# Redesigning a minibinder for an AIG2-like protein

The target was a gamma-glutamylcyclotransferase AIG2-like domain-containing protein from Micromonosporaceae.

Target sequence: MRYLTRSFVLGALGRRKEVEQFVGPITLAGVRGIRWVSVWPWQDGYNVSVHDVQDLNDEHYRDLSVFPPLDPEDEDDTGYGRVIGHVHDPAEALELAERDTGASPDRWVNHGVAGEDYADFVLARRAQHQP

Starting binder: SPAEAILEYAERKYERLESGDPEFLALFAERVRARIGSLSESDEEKRARYEALLEMAERKLAEQ

Predicted complex (target, then binder):
């Protein structure tokens, strides 16, 4: 199973590992894209990053970190999404993400796995539109 | 094309590193190290990509 239990999400963050999730389609200023969210260790705490990126519409592209942002001016200075908060407690970081980004408590995955959900999303969308 | 979009974005990142001031470069290197530390052992291509970015940031810092 791809999705982590709450205990495993907190355990990964406690071991200083990133967790992430594919949230779904978004529209920013009339431009359609996709959102994914990451919670990653930084210094003595955790950053929450929102990644509003171009929808490349190809199930073979599964490394979401290479997807260009919809708005480059909206990125963190170092180009890893928009950092919306930095908190010391990993549970508070998850709550911030779940409150403010559309992230679901039951869809957190290990670092690098959210692209699998994106690929499923692309395939499902294509299947709904096949003649 | 997806490949063209990915390449253009990667090129913008390298351009930022070429022209970045020391404070930006130090922060970039620190954040990329954190991401490398969170990768699985089987993700060699992604690790190599992040290590290339890190190496460039460190080289530019040493030039300061």
């Amino acid at each position: 199973m791809r999705y982590l239990t709450r205990s495993f999400v907190l355990g990964a963050l406690g071991r200083r590992k990133e967790v992430e999730q594919f949230v779904g389609p978004i529209t920013l200023a009339g431009v359609r894209g996709i959102r994914w969210v990451s919670v990653w260790p930084w210094q003595d705490g955790y950053n929450v990053s929102v990644h509003d990126v171009q929808d490349l519409n190809d199930e073979h592209y599964r490394d979401l970190s290479v997807f260009p942002p919809l708005d480059p001016e909206d990125e963190d200075d170092t180009g890893y999404g928009r950092v919306i908060g930095h908190v010391h407690d990993p549970a508070e970081a998850l709550e911030l993400a779940e409150r403010d980004t559309g992230a679901s408590p039951d869809r957190w995955v290990n670092h690098g796995v959210a692209g699998e959900d994106y690929a499923d999303f692309v395939l499902a969308r294509r299947a709904q539109h096949q003649p | 094309s997806p490949a063209e979009a990915i390449l253009e974005y990667a090129e913008r990142k390298y351009e930022r590193l070429e022209s970045g001031d020391p404070e930006f470069l130090a922060l970039f290197a620190e954040r990329v190290r954190a991401r490398i530390g969170s990768l699985s052992e089987s993700d060699e291509e992604k690790r190599a990509r992040y290590e290339a970015l890190l190496e460039m940031a460190e080289r530019k810092l040493a030039e300061q």

All structures and binding effects described here were predicted by computer, not measured in experiments.

1. The first trial made A5→R and S38→G in the starting binder, our initial baseline. A5 had only grazed target Q54, L56 and P68, while S38 rested against target K17 and E18. With both changes applied, binding was predicted to stay about the same, so the baseline stood. R5 formed a hydrogen bond to target Q54, and G38 kept only faint contacts. A gain from the longer arginine may have offset a loss at glycine, or neither mattered much.

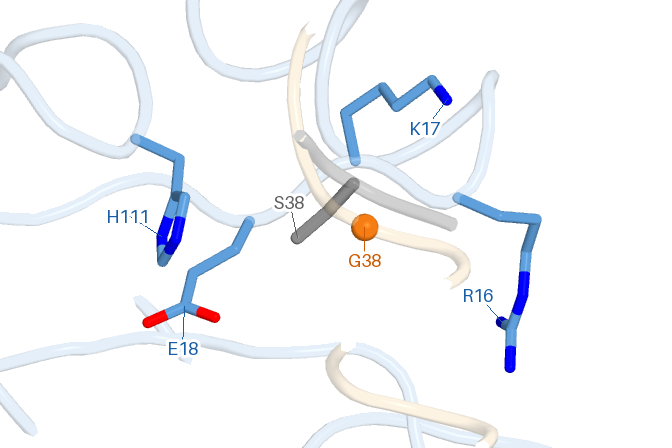
Binder S38→G near target R16, K17, E18 and H111, with the old side chain in gray, the new in orange and target residues in blue. Here and below, any dashes link polar atoms that lie close in one sampled model; the discussion ignores those that don't recur across predictions.

2. Next came G37→Y and S38→E. The backbone of G37 had hydrogen-bonded to target K17, and S38 lay against target K17 and E18. Predicted binding was far weaker than the baseline's, and both changes were dropped. Y37 touched target K17 without that bond. E38 bonded to the backbone of target E18 but put two negative charges close together, so repulsion and the missing bond were both plausible causes.

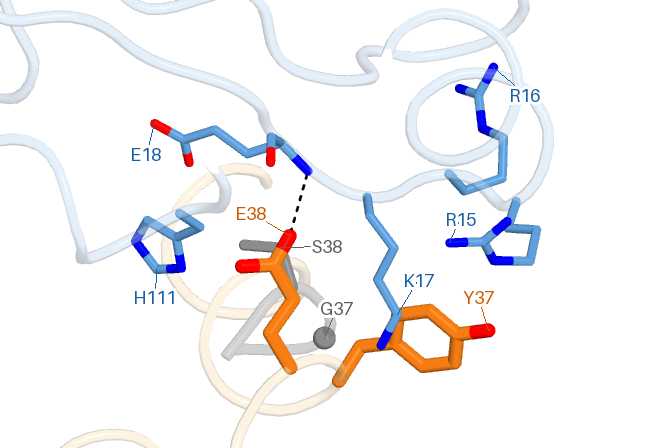
Binder G37→Y and S38→E beside target R15, R16, K17, E18 and H111.

3. This trial paired Y9→F with E30→Y. Y9 had nestled against target V66 through P69 and hydrogen-bonded to target E75 and the G79 backbone, while E30 leaned on target W42. The expected effect on affinity was severely detrimental, and the pair was discarded. The binder could not be placed reliably, leaving no contacts to interpret. Phenylalanine lacks tyrosine's hydrogen-bonding hydroxyl, but the new ring at position 30 could equally have been responsible.

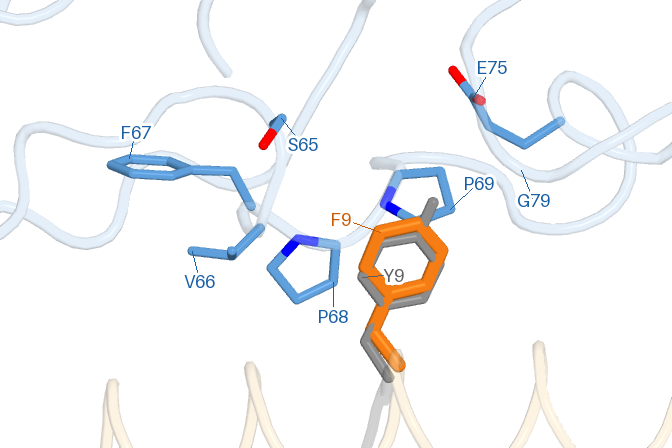
Binder Y9→F among target V66, F67, P68, P69, E75 and G79.

4. P2→M and R16→K both altered the first helix. P2 had sat against target L56 and Y61, and R16 had lain along target D77, bonding to its backbone. The computed verdict was weaker binding, so neither was kept. M2 retained proline's partners, while K16 kept the bond but lost the packing. Lysine may have been a poor substitute for arginine's broad, flat tip, though its effect was not isolated.

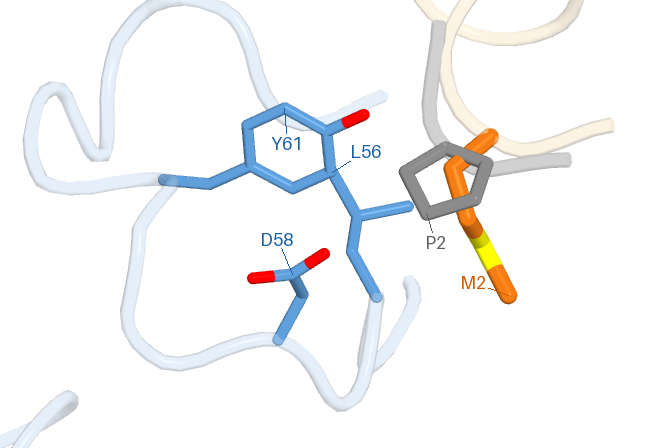
Binder P2→M next to target L56, D58 and Y61.

5. E30→A and S38→G trimmed side chains that had met target W42 and target K17 and E18, respectively. All told, the variant was predicted to bind far more weakly and was set aside. A30 still reached target W42, but binder R31 lost that contact, and G38 made little contact at all. Since S38→G had been tolerated in trial 1, suspicion fell on E30→A, unless R5 had masked the glycine's cost.

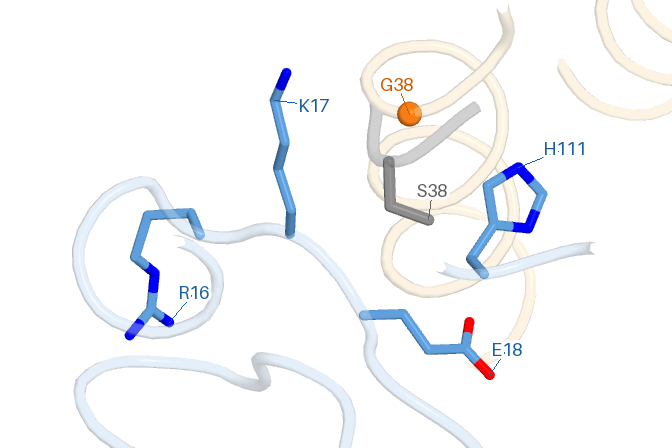
Binder S38→G with target R16, K17, E18 and H111.

6. I6→L was combined with E30→A. I6 had occupied a hydrophobic patch of target L56, Y61 and V66, and E30 had touched target W42. With these changes, the modelled binding weakened sharply, and the baseline stayed. Both new residues kept the same partners, although binder R16 lost its bond to the target D77 backbone. Alanine may have covered too little of the tryptophan, but the leucine could also have contributed.

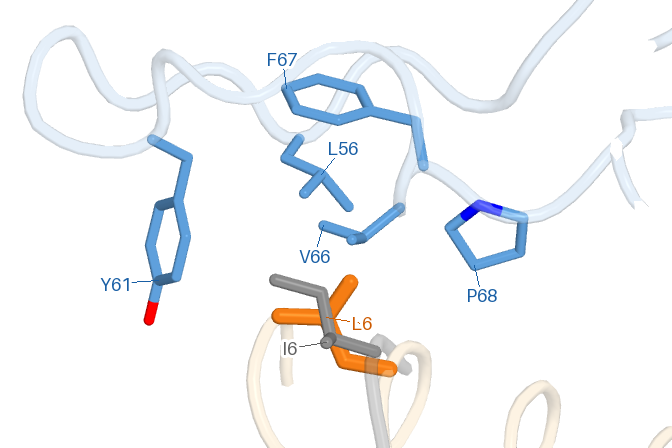
Binder I6→L against target L56, Y61, V66, F67 and P68.

7. Here I6→L came with R12→L. I6 had contacted target L56, Y61 and V66, whereas R12 merely brushed target P72. The binding prediction fell far below the baseline, and the pair was rejected. Contacts were essentially unchanged and did not explain the drop. Two poor results with L6 hinted that isoleucine's branching suited the patch, though neither tested it alone.

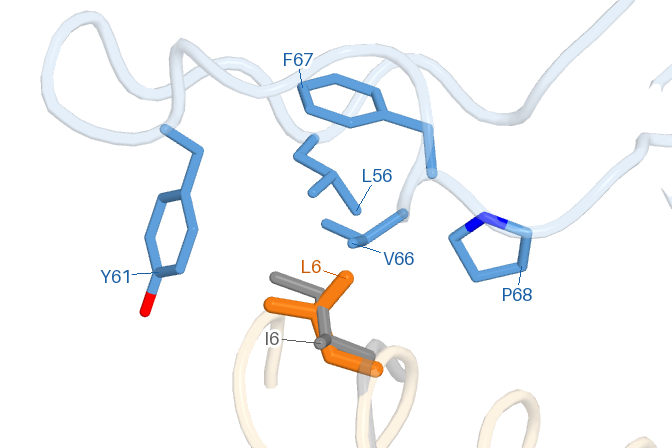
Binder I6→L beside target L56, Y61 and V66 through P68.

8. This trial made A5→R and L39→F. A5 had been at the fringe of target Q54, L56 and P68, and the binder's loop residue L39 lay on target H111. The predicted effect on affinity was beneficial, and both changes entered the baseline. R5 hydrogen-bonded to target Q54, F39 met target H111, and binder S38 gained a backbone-to-backbone bond with target E18. Binder Y9 lost its bond to target G79. An aromatic ring may have fitted the histidine better and settled the nearby backbone, but the credit could not be divided between the changes.

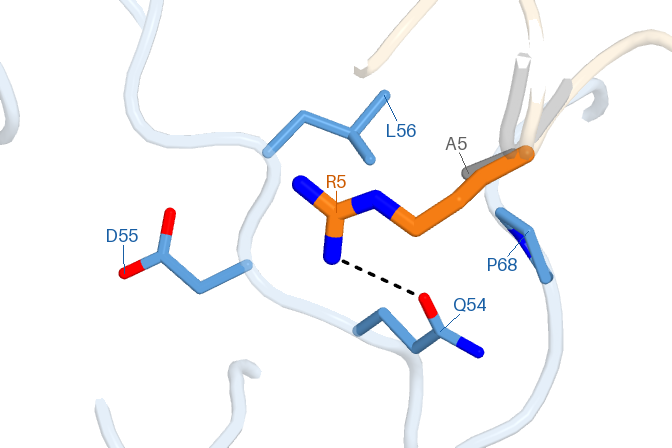
Binder A5→R near target Q54, D55, L56 and P68.

9. S38→Q and Y50→W followed. S38 now touched target K17, E18 and P41, and Y50, in the third helix, skimmed target S65 and Y80. The verdict was a predicted loss of affinity, so neither was adopted. Both new side chains made only glancing contact, and hydrogen bonds from binder G37 to target K17 and binder K46 to target H111 disappeared. The added bulk may have nudged the binder away from these loops.

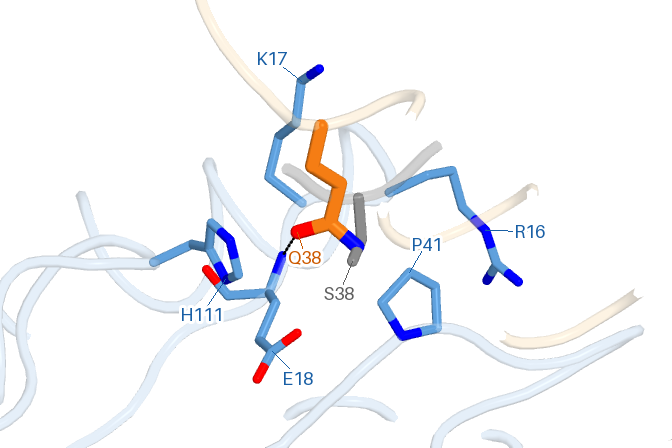
Binder S38→Q among target R16, K17, E18, P41 and H111.

10. L27→M and E30→F altered the second helix. Both original residues had leaned on target W42, with L27 also touching target T78 and E30 hydrogen-bonding to target Q43. Overall, the variant was expected to bind much more weakly and was dropped. Both replacements reached target W40, but the binder shifted and its Y9 lost hold of target E75. New hydrophobic contacts apparently failed to make up for the disturbed fit.

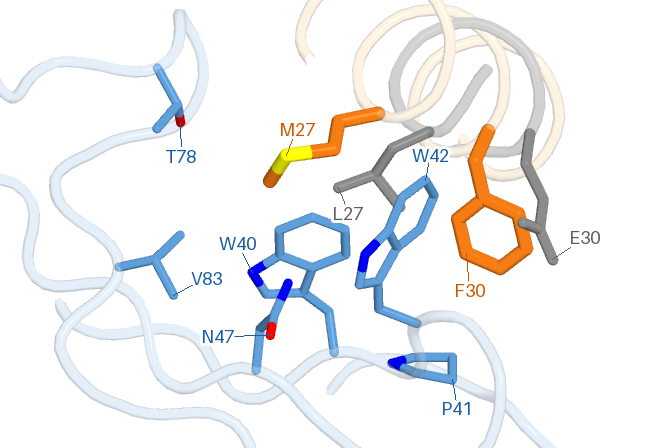
Binder L27→M and E30→F near target W40, P41, W42 and T78, with the old binder laid onto the new pose.

11. L27→M was then paired with S38→Q. L27 had rested on target W42 and T78, and S38 on target K17, E18 and P41. Once these changes were applied, computed binding weakened greatly, leaving the baseline in place. M27 traded target T78 for W40 and Y80, and Q38 reached target H111. The binder moved, and its R31 switched salt bridges from target D76 to E18. The longer side chains may have been hard to accommodate in the original orientation.

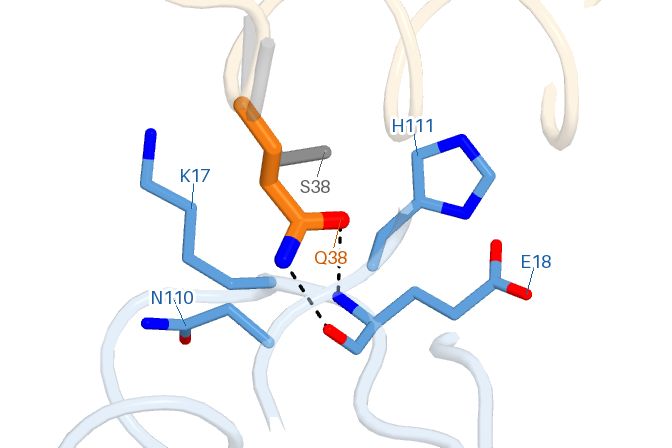
Binder S38→Q near target K17, E18, N110 and H111, with the old binder superimposed on the new pose.

12. The next changes were L7→A and F24→Y. L7 had no lasting contact with the target, while F24 lay against target D77 and T78. Predicted binding was roughly level with the baseline, which was retained. Y24 added a hydrogen bond to the target D77 backbone but gave up T78. That may have been an even trade, since a hydroxyl must shed water to make such a bond.

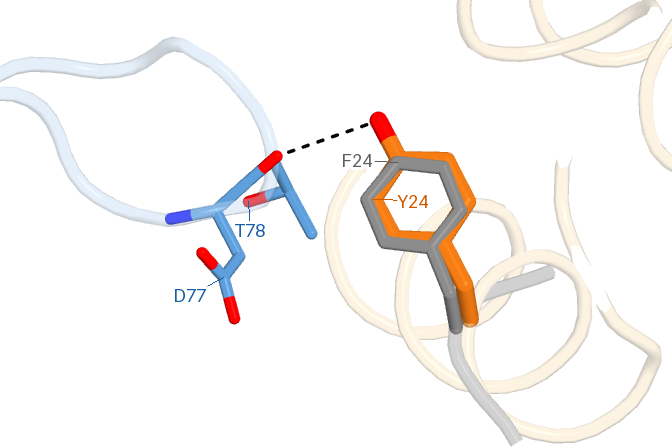
Binder F24→Y beside target D77 and T78.

13. This trial introduced P22→R and R31→K. P22 had made no consistent target contact. R31 had touched target W40 and W42, hydrogen-bonded to target T78 and formed a salt bridge with target D76. The modelled effect on affinity was favorable, and both changes joined the baseline. K31 kept only the tryptophan contacts, R22 did not engage the target, and binder R16 gained a salt bridge to target D77. Lysine's slimmer chain may have suited the rings, or R22's charge may have complemented the acidic target from a distance.

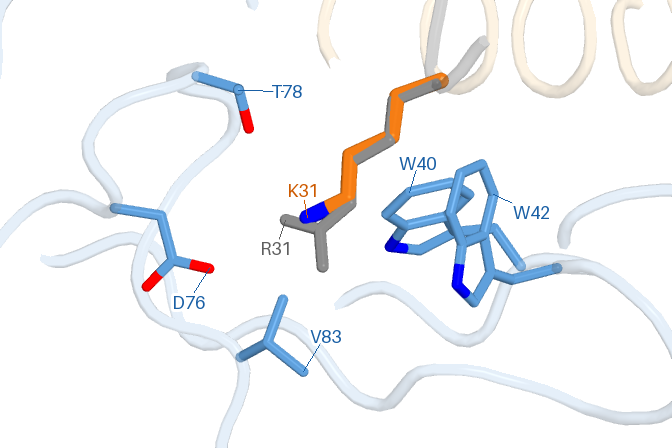
Binder R31→K among target W40, W42, D76, T78 and V83.

14. S38→Q and Y50→W were applied to the updated baseline. S38 had contacted target K17, E18 and P41, with Y50 just reaching target S65 and Y80. The computed verdict was detrimental, and the changes were left out. Q38 bonded to the target E18 backbone and W50 settled on target Y80, but binder F24 and L27 lost target T78, and binder R35 lost target W40. Local gains seemed to cost packing along the second helix.

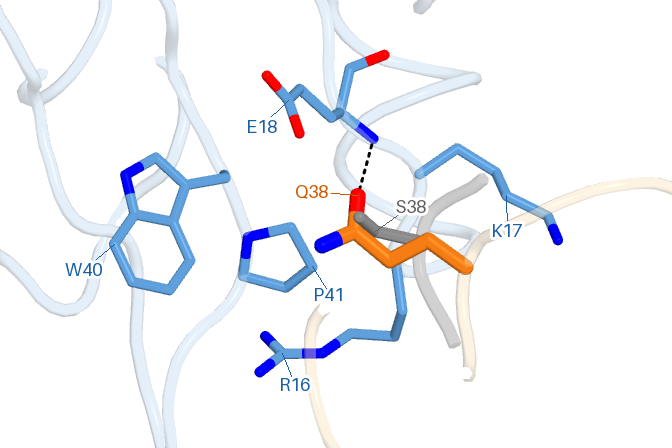
Binder S38→Q beside target R16, K17, E18, W40 and P41.

15. E30→S and S38→Q replaced the residues lying on target W42 and on target K17, E18 and P41. Taken together, they were predicted to weaken binding greatly and were not kept. S30 still touched target W42, and Q38 bonded to the backbones of target R16 and E18. However, the binder's own R16 lost its salt bridge to target D77, and binder A34 and R35 lost target W42 and Y80, respectively. Those losses probably outweighed the new contacts.

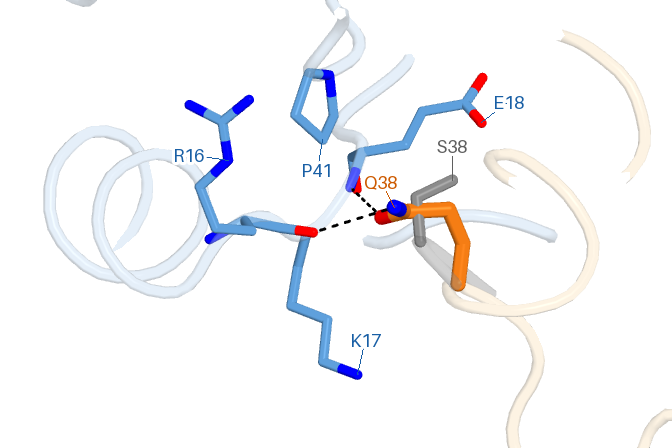
Binder S38→Q with target R16, K17, E18 and P41.

16. F24→Y was combined with R35→A. F24 had met target D77 and T78, and R35 had stretched across target W40 and Y80. With the pair in place, expected binding dropped steeply, and the baseline held. Y24 kept target D77, A35 had no lasting contact, and binder S38 lost its backbone bond to target E18. Because F24→Y had been tolerated in trial 12, removing arginine from the aromatic rings was the likelier cause.

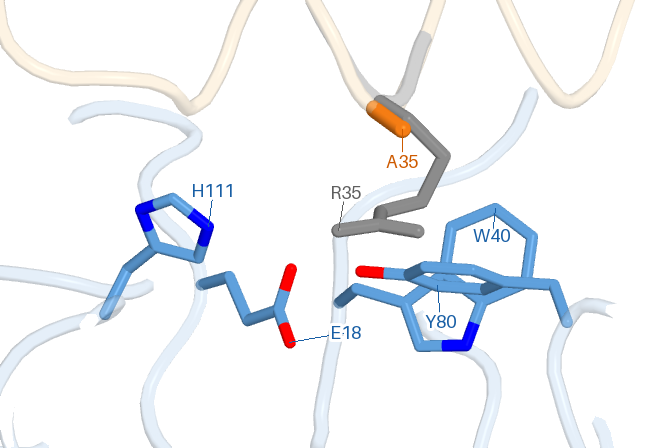
Binder R35→A near target E18, W40, Y80 and H111.

17. This trial made E30→F and S38→Q, where E30 had touched target W42 and S38 had touched target K17, E18 and P41. The binding prediction was far poorer than the baseline's, and both were discarded. The binder changed position, leaving F30 scarcely in reach of target P41 and Q38 bonded to target H111, while binder K31 lost target W42. Both F30 variants had shifted, suggesting that a bulky ring fitted poorly there, although Q38 may have contributed.

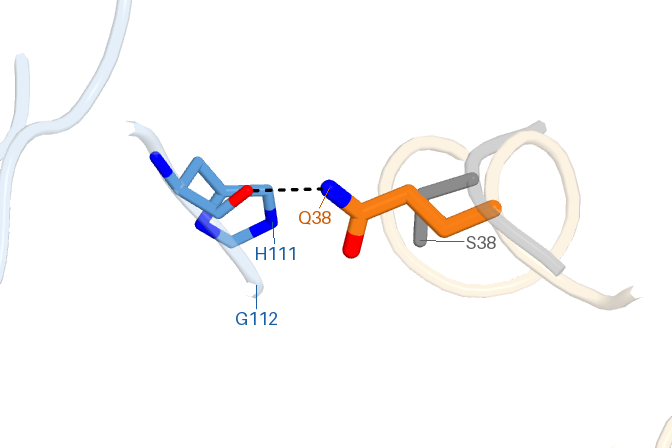
Binder S38→Q by target H111 and G112, with the old binder overlaid on the new pose.

18. K13→Q was paired with R35→E. K13 had only grazed target S65, while R35 lay on target W40 and Y80. The predicted effect on affinity was strongly detrimental, and the pair was rejected. No dependable bound arrangement emerged, so contacts offered no explanation. Both changes made the binder more negative, which may have repelled the target's acidic loops, and the result agreed with trial 16 in pointing to a role for R35.

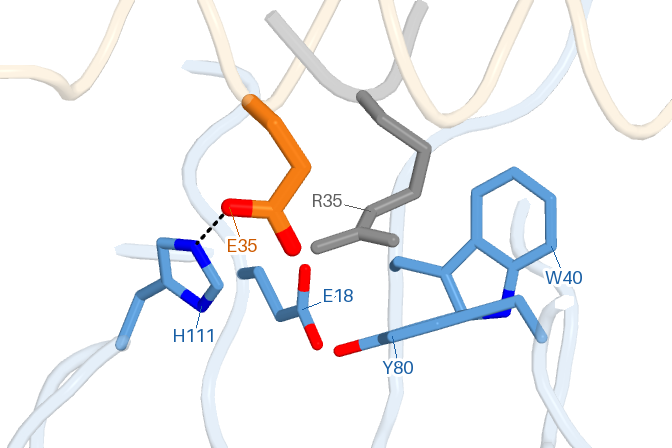
Binder R35→E beside target E18, W40, Y80 and H111.

The best design was the baseline set in trial 13, carrying A5→R, P22→R, R31→K and L39→F. It was predicted to bind far better than the starting binder, and its interface was modelled with confidence.

Final binder: SPAERILEYAERKYERLESGDREFLALFAEKVRARIGSFSESDEEKRARYEALLEMAERKLAEQ

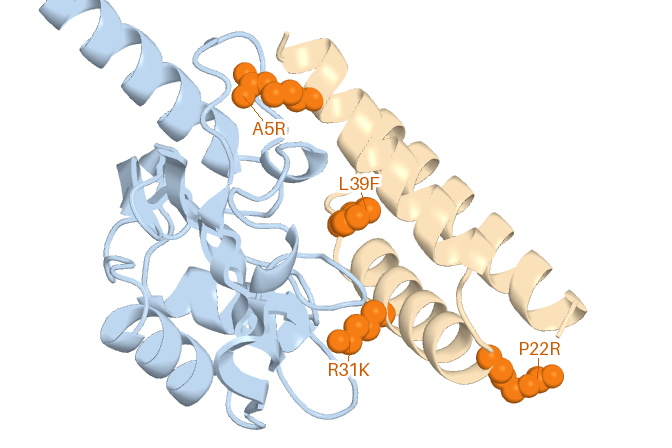
The final complex, with the target in pale blue, the binder in pale orange and the side chains changed from the start as orange spheres.

So what did this target want? In the binder's first helix, the predictions favored hydrophobic P2 and I6 against target L56 and Y61, and a tyrosine at position 9 to cover target V66 through P69 and bond to E75. Long polar arginines at binder positions 5 and 16 reached target Q54 and D77.

In the second helix, they favored hydrophobic F24, L27 and F28 around target T78, with the long side chains of binder E30, K31 and R35 lying over target W40, W42 and Y80. Small residues at binder positions 37 and 38 allowed backbone bonds to target K17 and E18. Beyond them, aromatic F39 met target H111, and the binder's positive K46 and R49, never varied, paired with target D63.

The predictions argued against replacing binder E30 or R35, enlarging S38, or using leucine at position 6 or methionine at 27, with the caveat that changes always came in pairs. Above all, they favored preserving the existing fit, since an extra hydrogen bond or larger ring seldom helped when established contacts were lost elsewhere.